# Fitting a nanobody to a helical face of a DUF488 protein

A mostly helical surface that mixes charges, amides and nonpolar patches poses an awkward chemical problem: a binder must cover the greasy parts without stranding the polar groups beside them. Here that surface belongs to a DUF488 family protein from an unclassified Staphylococcus, and the binder is a nanobody. All structures and binding effects below are predicted, and none is measured.

Target sequence: MTIKIERIYDKQPSSGLRILVDRVWPRGVAKKDAQLDHWLKEVGPTKKLRQWFDHDPEKFESFKEKYIAELQNNASQHESYQQLADIAADTDKKIILLYAAKDTTYNHAIILRDCLEKGTIKTQ

Starting nanobody: EVQLQASGGGLVQAGGSLRLSCAASRSTSSIIYMGWYRQAPGKQRELVASIYNDDITIYPDSVKGRFAISRDNAENTVYLQMNSLKPEDTAVYYCNTMTPGLRTFWGQGTQVTVSS

Backbone model:
Amino acid sequence: MTIKIERIYDKQPSSGLRILVDRVWPRGVAKKDAQLDHWLKEVGPTKKLRQWFDHDPEKFESFKEKYIAELQNNASQHESYQQLADIAADTDKKIILLYAAKDTTYNHAIILRDCLEKGTIKTQ
Amino acid sequence: EVQLQASGGGLVQAGGSLRLSCAASRSTSSIIYMGWYRQAPGKQRELVASIYNDDITIYPDSVKGRFAISRDNAENTVYLQMNSLKPEDTAVYYCNTMTPGLRTFWGQGTQVTVSS
Repeated sequence: MTIKIERIYDKQPSSGLRILVDRVWPRGVAKKDAQLDHWLKEVGPTKKLRQWFDHDPEKFESFKEKYIAELQNNASQHESYQQLADIAADTDKKIILLYAAKDTTYNHAIILRDCLEKGTIKTQ
Repeated sequence: EVQLQASGGGLVQAGGSLRLSCAASRSTSSIIYMGWYRQAPGKQRELVASIYNDDITIYPDSVKGRFAISRDNAENTVYLQMNSLKPEDTAVYYCNTMTPGLRTFWGQGTQVTVSS
């Protein structure tokens, strides 16, 4: 499976199966313009975890551990992750994980791609 | 491998308190995360409190202000103090942990029953 990570605000959107993985709808984006195939908002990190992280690079490894703990153990996030994994397994299209954050290096979408590629989170 | 022993459940009247304990088979200072979850009949297991190795805690709104998680590394034990209990808190309560290898281990459940 091929997984690309892209900001939803990018001027030249990639073709493929477009999946928004943010919990909150991106500001300034009309739904008709987003061209989403799926919005899996429950797969995103909790509000408290996002606020604690605040895209601080020094917190990223700790954020990854905490986010994986949420995805493994919190039912709504786990089920949404299972949906993401099922979608990725059922398509031959490129998967495009969309997110809103300005930080292209220290974000939760990079963690989701890594988990999907490595099978870090047990699904079924 | 981490083995977890949850205890402290029981029957309590609404408005009462209970304290749950989760004893770990290895040092709690060497693990990333410990959490308490609950599952009522016919419902999904849900988070009620978590604590990370840097002492960050997370609570859902349904228990915020009523439940408190704490950790005692000397005893390798995590506690859940449950105050102002409501009948809606009736469930089997489970503790879990996640180790640096990103593996999660679950304890056996302990029943909490809150009567009106």

Numbering runs sequentially along each chain and follows no antibody scheme. Target residues are always labeled as such, and all others belong to the nanobody. Each candidate is compared with the parent sequence, the best design up to that point.

## Candidate 1

Swapping T to Q at position 104, in CDR3, is computed to be strongly unfavorable. T104 hydrogen-bonds to target Q72, whereas the variant has no reliable binding pose. Glutamine can also form hydrogen bonds but may be too long here.

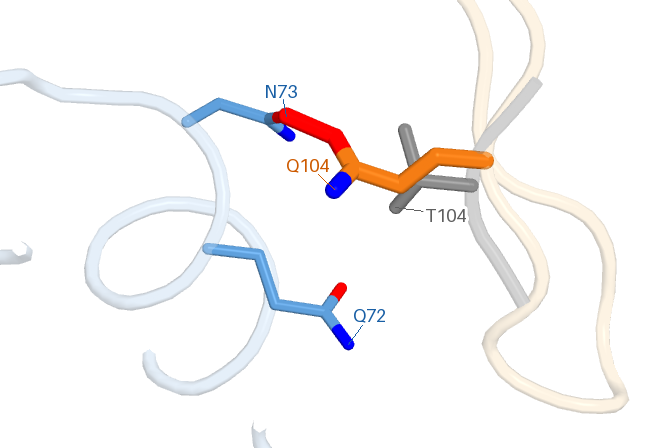
T to Q at position 104 near target Q72 and N73, with the old side chain gray, the new one orange and target residues blue. Only one of the repeated predictions is pictured each time, with dashes for its possible hydrogen bonds; the text counts only contacts that most of the models share.

## Candidate 2

Y to W at position 52, in CDR2, is also computed to be strongly unfavorable. Y52 rests against target K66 and A69 and hydrogen-bonds to that lysine's backbone. With tryptophan the placement becomes uncertain, perhaps because the larger ring does not fit.

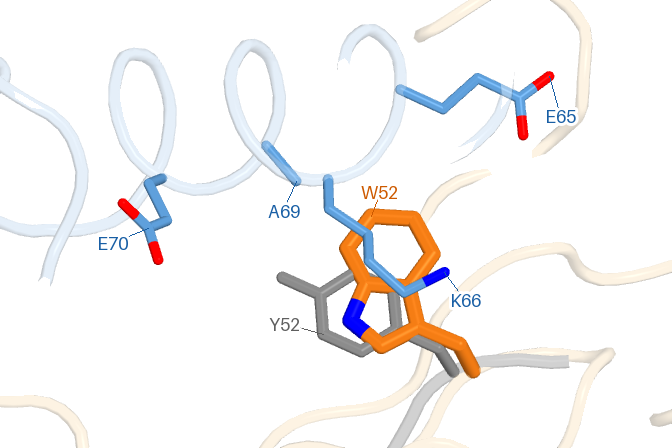
Y to W at position 52, beside target K66 and A69.

## Candidate 3

Together, Y to I at position 33, D to E at position 54 and M to I at position 98 are computed to be very unfavorable. In the parent sequence, Y33 (CDR1) and M98 (CDR3) touch target A69, while D54 (CDR2) forms a salt bridge with target K66. No dependable complex emerges, and no single swap can be blamed.

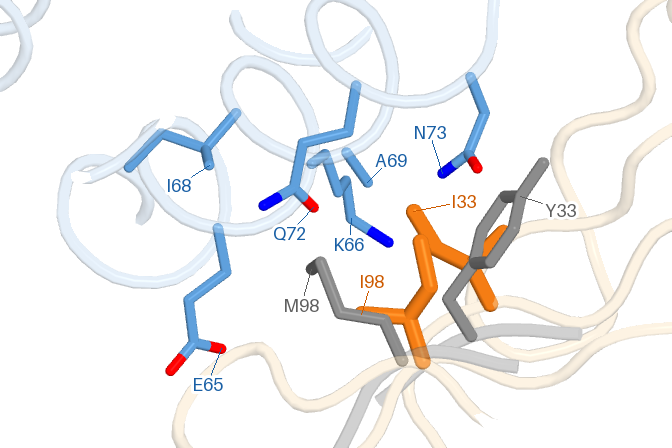
M to I at position 98 and Y to I at position 33, around target A69.

## Candidate 4

For Y to F at position 52, the computed effect is neutral. Phenylalanine loses the hydrogen bond to the backbone of target K66 but still lies against target K66 and A69, suggesting that the ring matters more than the hydroxyl. The parent sequence keeps tyrosine.

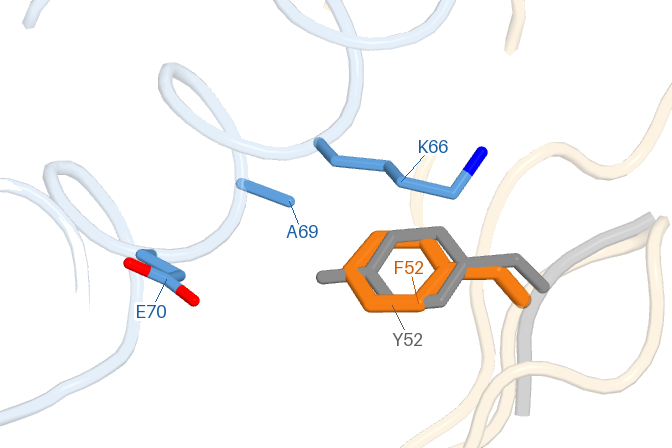
Y to F at position 52, with target K66, A69 and E70.

## Candidate 5

The combination of I to V at position 32, Y to K at position 33 and T to S at position 104 is computed to be highly unfavorable. The original residues meet target E65, A69 and Q72, respectively. The variant cannot be placed reliably, leaving the individual effects unresolved.

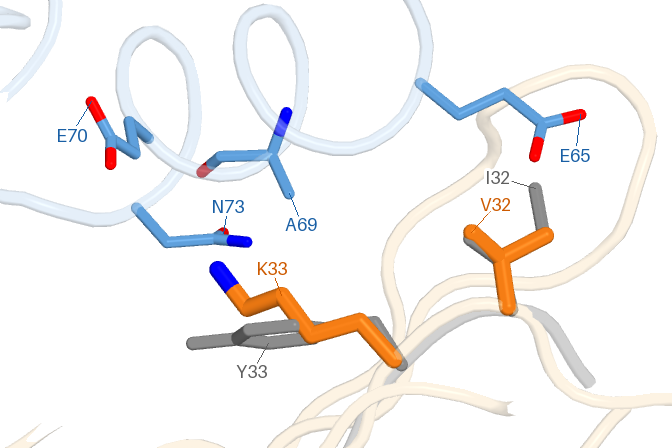
Y to K at position 33 and I to V at position 32, overlaid on the earlier pose near target E65 and A69.

## Candidate 6

Y to R at position 52, I to L at position 58 and M to F at position 98 are jointly computed to be strongly unfavorable. The swaps alter both CDR2's contacts with target K48, K66 and A69 and CDR3's contact with target A69. No clear pose remains. Loss of the aromatic ring at 52 is one possible cause.

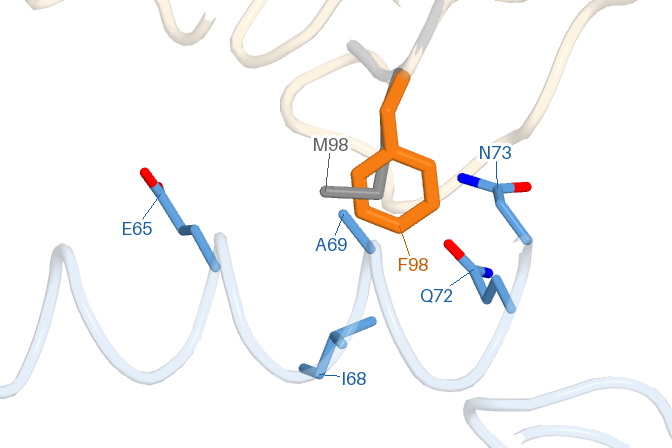
M to F at position 98, overlaid on the earlier pose near target I68, A69 and Q72.

## Candidate 7

With Y to E at position 52, the change is computed to be unfavorable. The nanobody adopts a different pose, in which E52 has no lasting target contact. Although target K66 offers an opposite charge, a carboxylate apparently cannot replace the ring's packing.

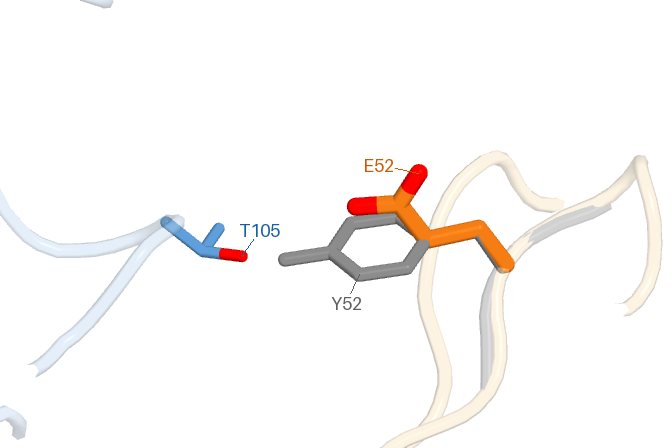
Y to E at position 52 near target T105, with the old binder overlaid on the new pose.

## Candidate 8

Y to S at position 52 is computed to be very unfavorable. Serine retains a hydroxyl but is probably too small to cover target K66 and A69, and the model finds no convincing placement.

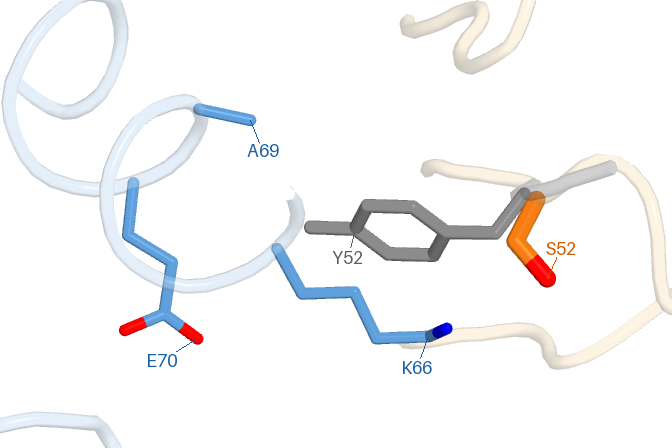
Y to S at position 52, overlaid on the earlier pose beside target K66 and A69.

## Candidate 9

Combining Y to L at position 52, I to N at position 56 and M to Q at position 98 is computed to be strongly unfavorable. These residues originally supply nonpolar contact with target W52, K66 and A69. Removing a ring and adding amides may erode that contact, but without a trustworthy pose the cause stays open.

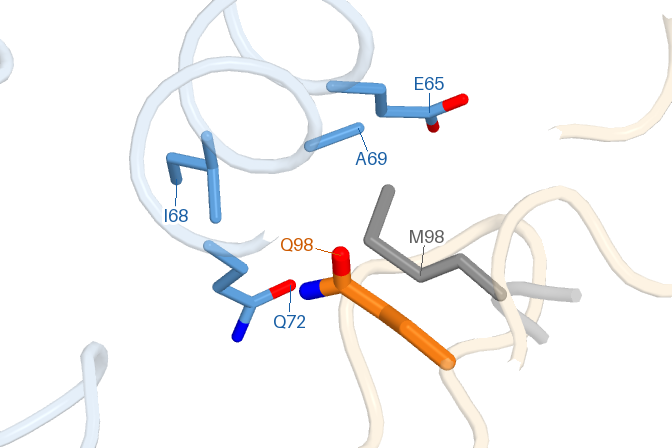
M to Q at position 98, near target I68, A69 and Q72.

## Candidate 10

On its own, D to S at position 54 is computed to be highly unfavorable. Serine lacks the charge for the salt bridge to target K66, and the binding pose becomes uncertain. That ion pair seems to help anchor CDR2.

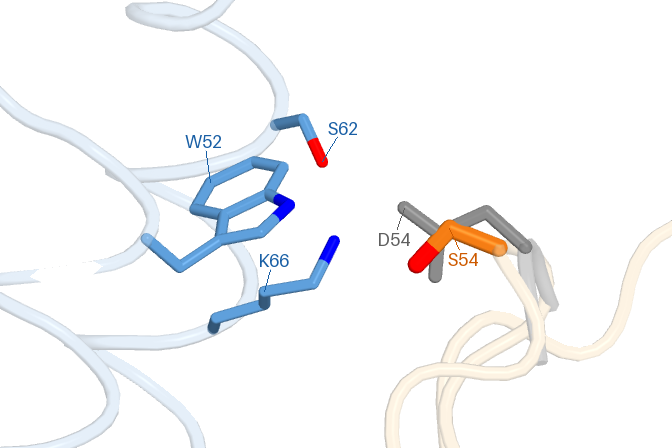
D to S at position 54, overlaid on the earlier pose near target W52, S62 and K66.

## Candidate 11

L to F at position 102, in CDR3, is computed to be favorable. Leucine touches target I68 and hydrogen-bonds through its backbone to target Q72. Phenylalanine keeps both interactions and also reaches target E65 and T120, so its broader face probably covers this patch better. This becomes the parent sequence.

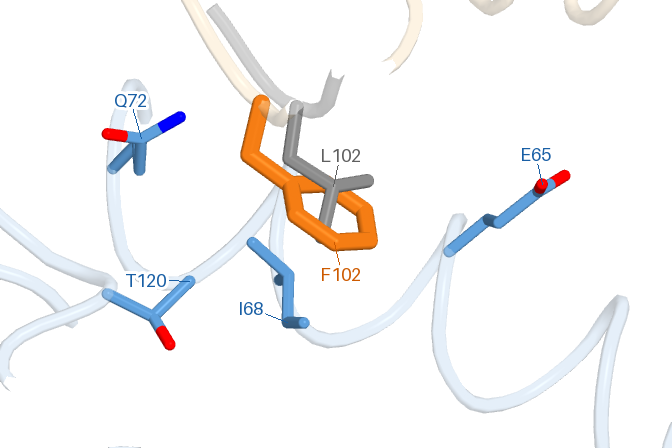
L to F at position 102, among target E65, I68, Q72 and T120.

## Candidate 12

Y to T at position 52, D to F at position 54 and F to Y at position 102 together are computed to be very unfavorable. The complex no longer has a well-defined pose. Both the ring and the charge facing target K66 are gone, so this says little about tyrosine at 102.

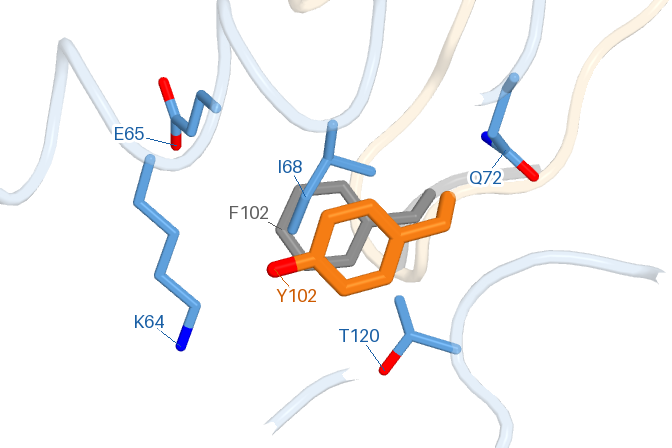
F to Y at position 102, overlaid on the earlier pose near target E65, I68 and T120.

## Candidate 13

As a group, Y to F at position 52, N to R at position 53 and T to E at position 57, all in CDR2, are computed to be favorable. F52 preserves the contacts with target K66 and A69. Where N53 only grazes target E65, R53 forms a salt bridge with it. Neither residue at 57 holds a stable contact.

Elsewhere, Y33 gains a hydrogen bond to target N73, Y37 switches its bond from target N74 to N73, F102 reaches target K64, and M98 loses contact with target Q72. The new ion pair is a plausible contributor, but no variant isolates it. All three swaps enter the parent sequence.

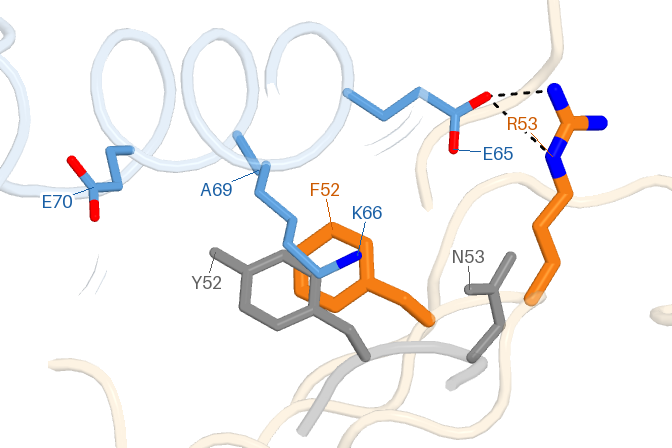
Y to F at position 52 and N to R at position 53, near target E65, K66 and A69.

## Candidate 14

Swapping F to D at position 102 is computed to be unfavorable. Aspartate still touches target I68 and T120 but loses target K64 and E65, and hydrogen bonds around target N73 rearrange. A short, charged group is likely a poor cover for an isoleucine with a glutamate nearby.

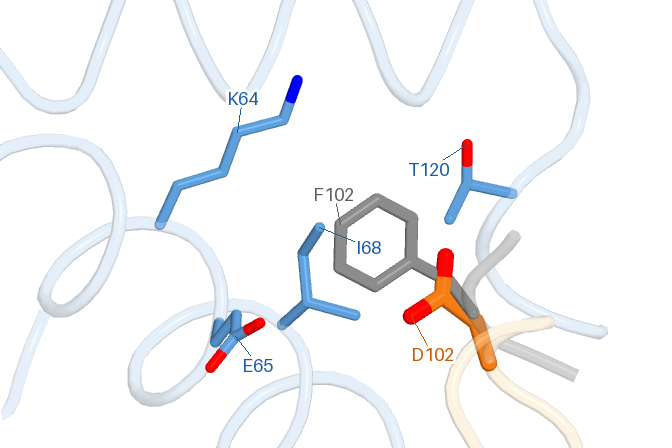
F to D at position 102, with target K64, E65, I68 and T120.

## Candidate 15

For Y to I at position 33, the effect is computed to be strongly unfavorable. Isoleucine stays against target A69 but cannot hydrogen-bond to target N73. Y37 also loses its bond to target N73, and F52 loses contact with target A69. The branched side chain may disturb its neighbors.

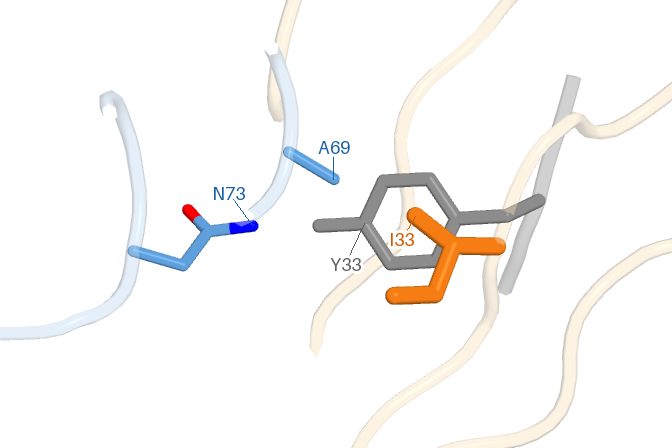
Y to I at position 33, beside target A69 and N73.

## Candidate 16

Y to S at position 33 is computed to be favorable. Serine gives up both the contact with target A69 and the hydrogen bond to target N73, so the contacts do not explain the gain. It may relieve crowding, and it suggests that losing that bond is not enough to explain isoleucine's penalty. S33 joins the parent sequence.

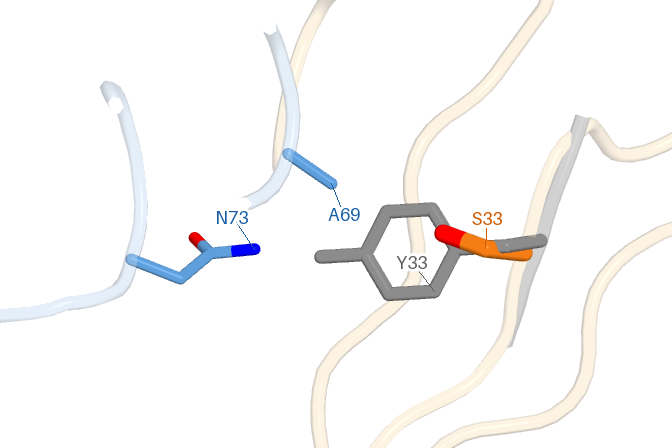
Y to S at position 33, beside target A69 and N73.

## Candidate 17

F to K at position 52 is computed to be highly unfavorable. A flexible, positive side chain replaces the ring lying on target K66 and A69, and no reliable pose results. Lost packing probably contributes, perhaps along with repulsion from target K66.

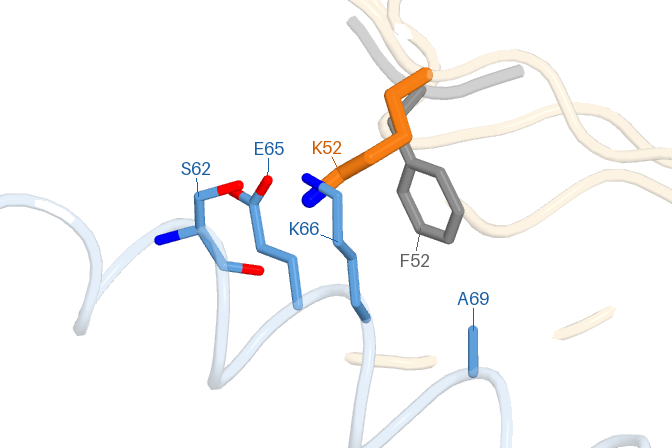
F to K at position 52, overlaid on the earlier pose near target E65, K66 and A69.

## Candidate 18

The computed effect of T to S at position 104 is negligible. The hydrogen bond moves from target Q72 to N73, while M98 gains contact with target Q72. Either short hydroxyl side chain seems to serve, and threonine stays.

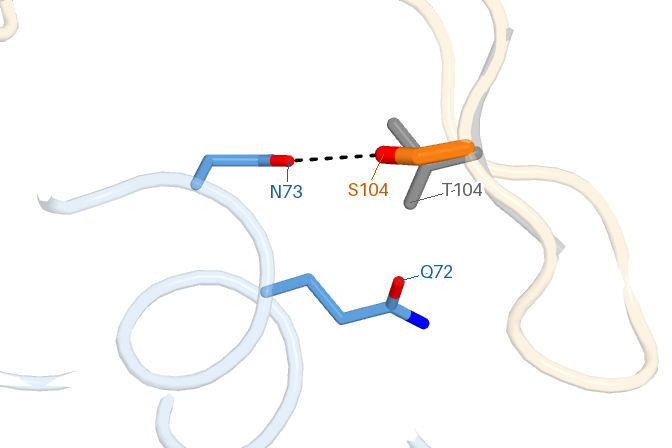
T to S at position 104, with target Q72 and N73.

## Candidate 19

M to F at position 98 is computed to be about neutral. The ring extends contact from target A69 to I68 and Q72, and I56 meets target W52. Y37 and T104 gain hydrogen bonds to target N74 and N73, respectively, but Y37 and N96 lose theirs to target N73, and Y59 loses its backbone bond to target K48. These changes may cancel, and methionine stays.

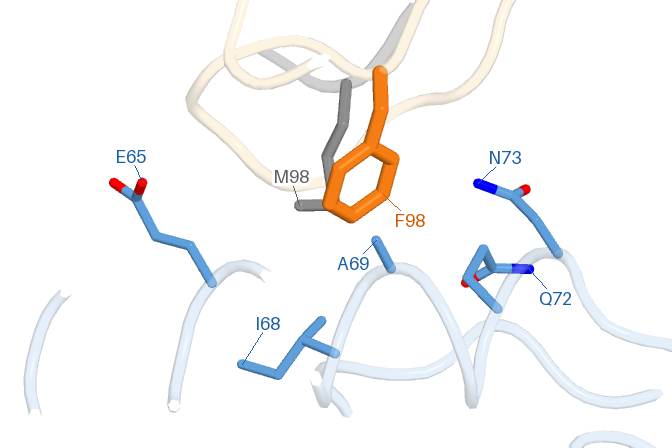
M to F at position 98, near target I68, A69 and Q72.

## What this target wants

The best design is candidate 16, which carries S33, F52, R53, E57 and F102. It is predicted to bind far better than the starting nanobody, with a confidently modeled interface.

Final nanobody: EVQLQASGGGLVQAGGSLRLSCAASRSTSSIISMGWYRQAPGKQRELVASIFRDDIEIYPDSVKGRFAISRDNAENTVYLQMNSLKPEDTAVYYCNTMTPGFRTFWGQGTQVTVSS

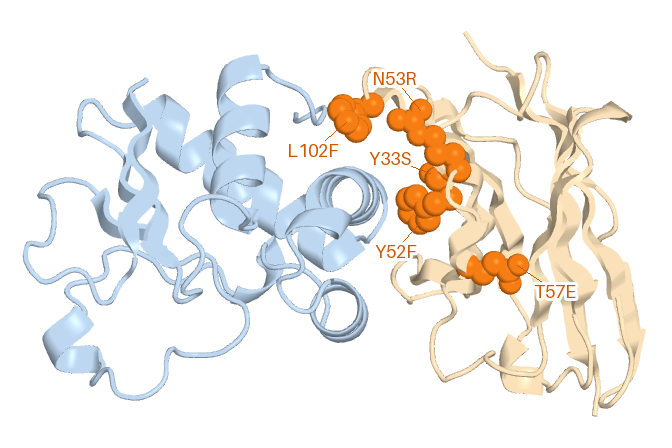
The final complex, with the target pale blue, the binder pale orange and side chains that differ from the start shown as orange spheres.

The predictions favor an interface built around the target's helical stretch from S62 to N73. In CDR2, they favor phenylalanine or tyrosine at 52 against target K66 and A69, with aspartate at 54 pairing with target K66. Arginine at 53 complements target E65, though its benefit is seen only in combination.

In CDR3, they favor phenylalanine at 102 over target I68 and its neighbors, and a short hydroxyl side chain at 104 near target Q72 and N73. Position 98 accepts methionine or phenylalanine, while position 33 in CDR1 does best with a small serine. Framework residues, untested by swaps, extend the modeled interface: Y37 and W106 meet target N73, Q44 bonds to target E79, and D61 pairs with target K48.

The predictions argue against tryptophan, serine or a charge at 52, isoleucine at 33, serine at 54, aspartate at 102 and glutamine at 104.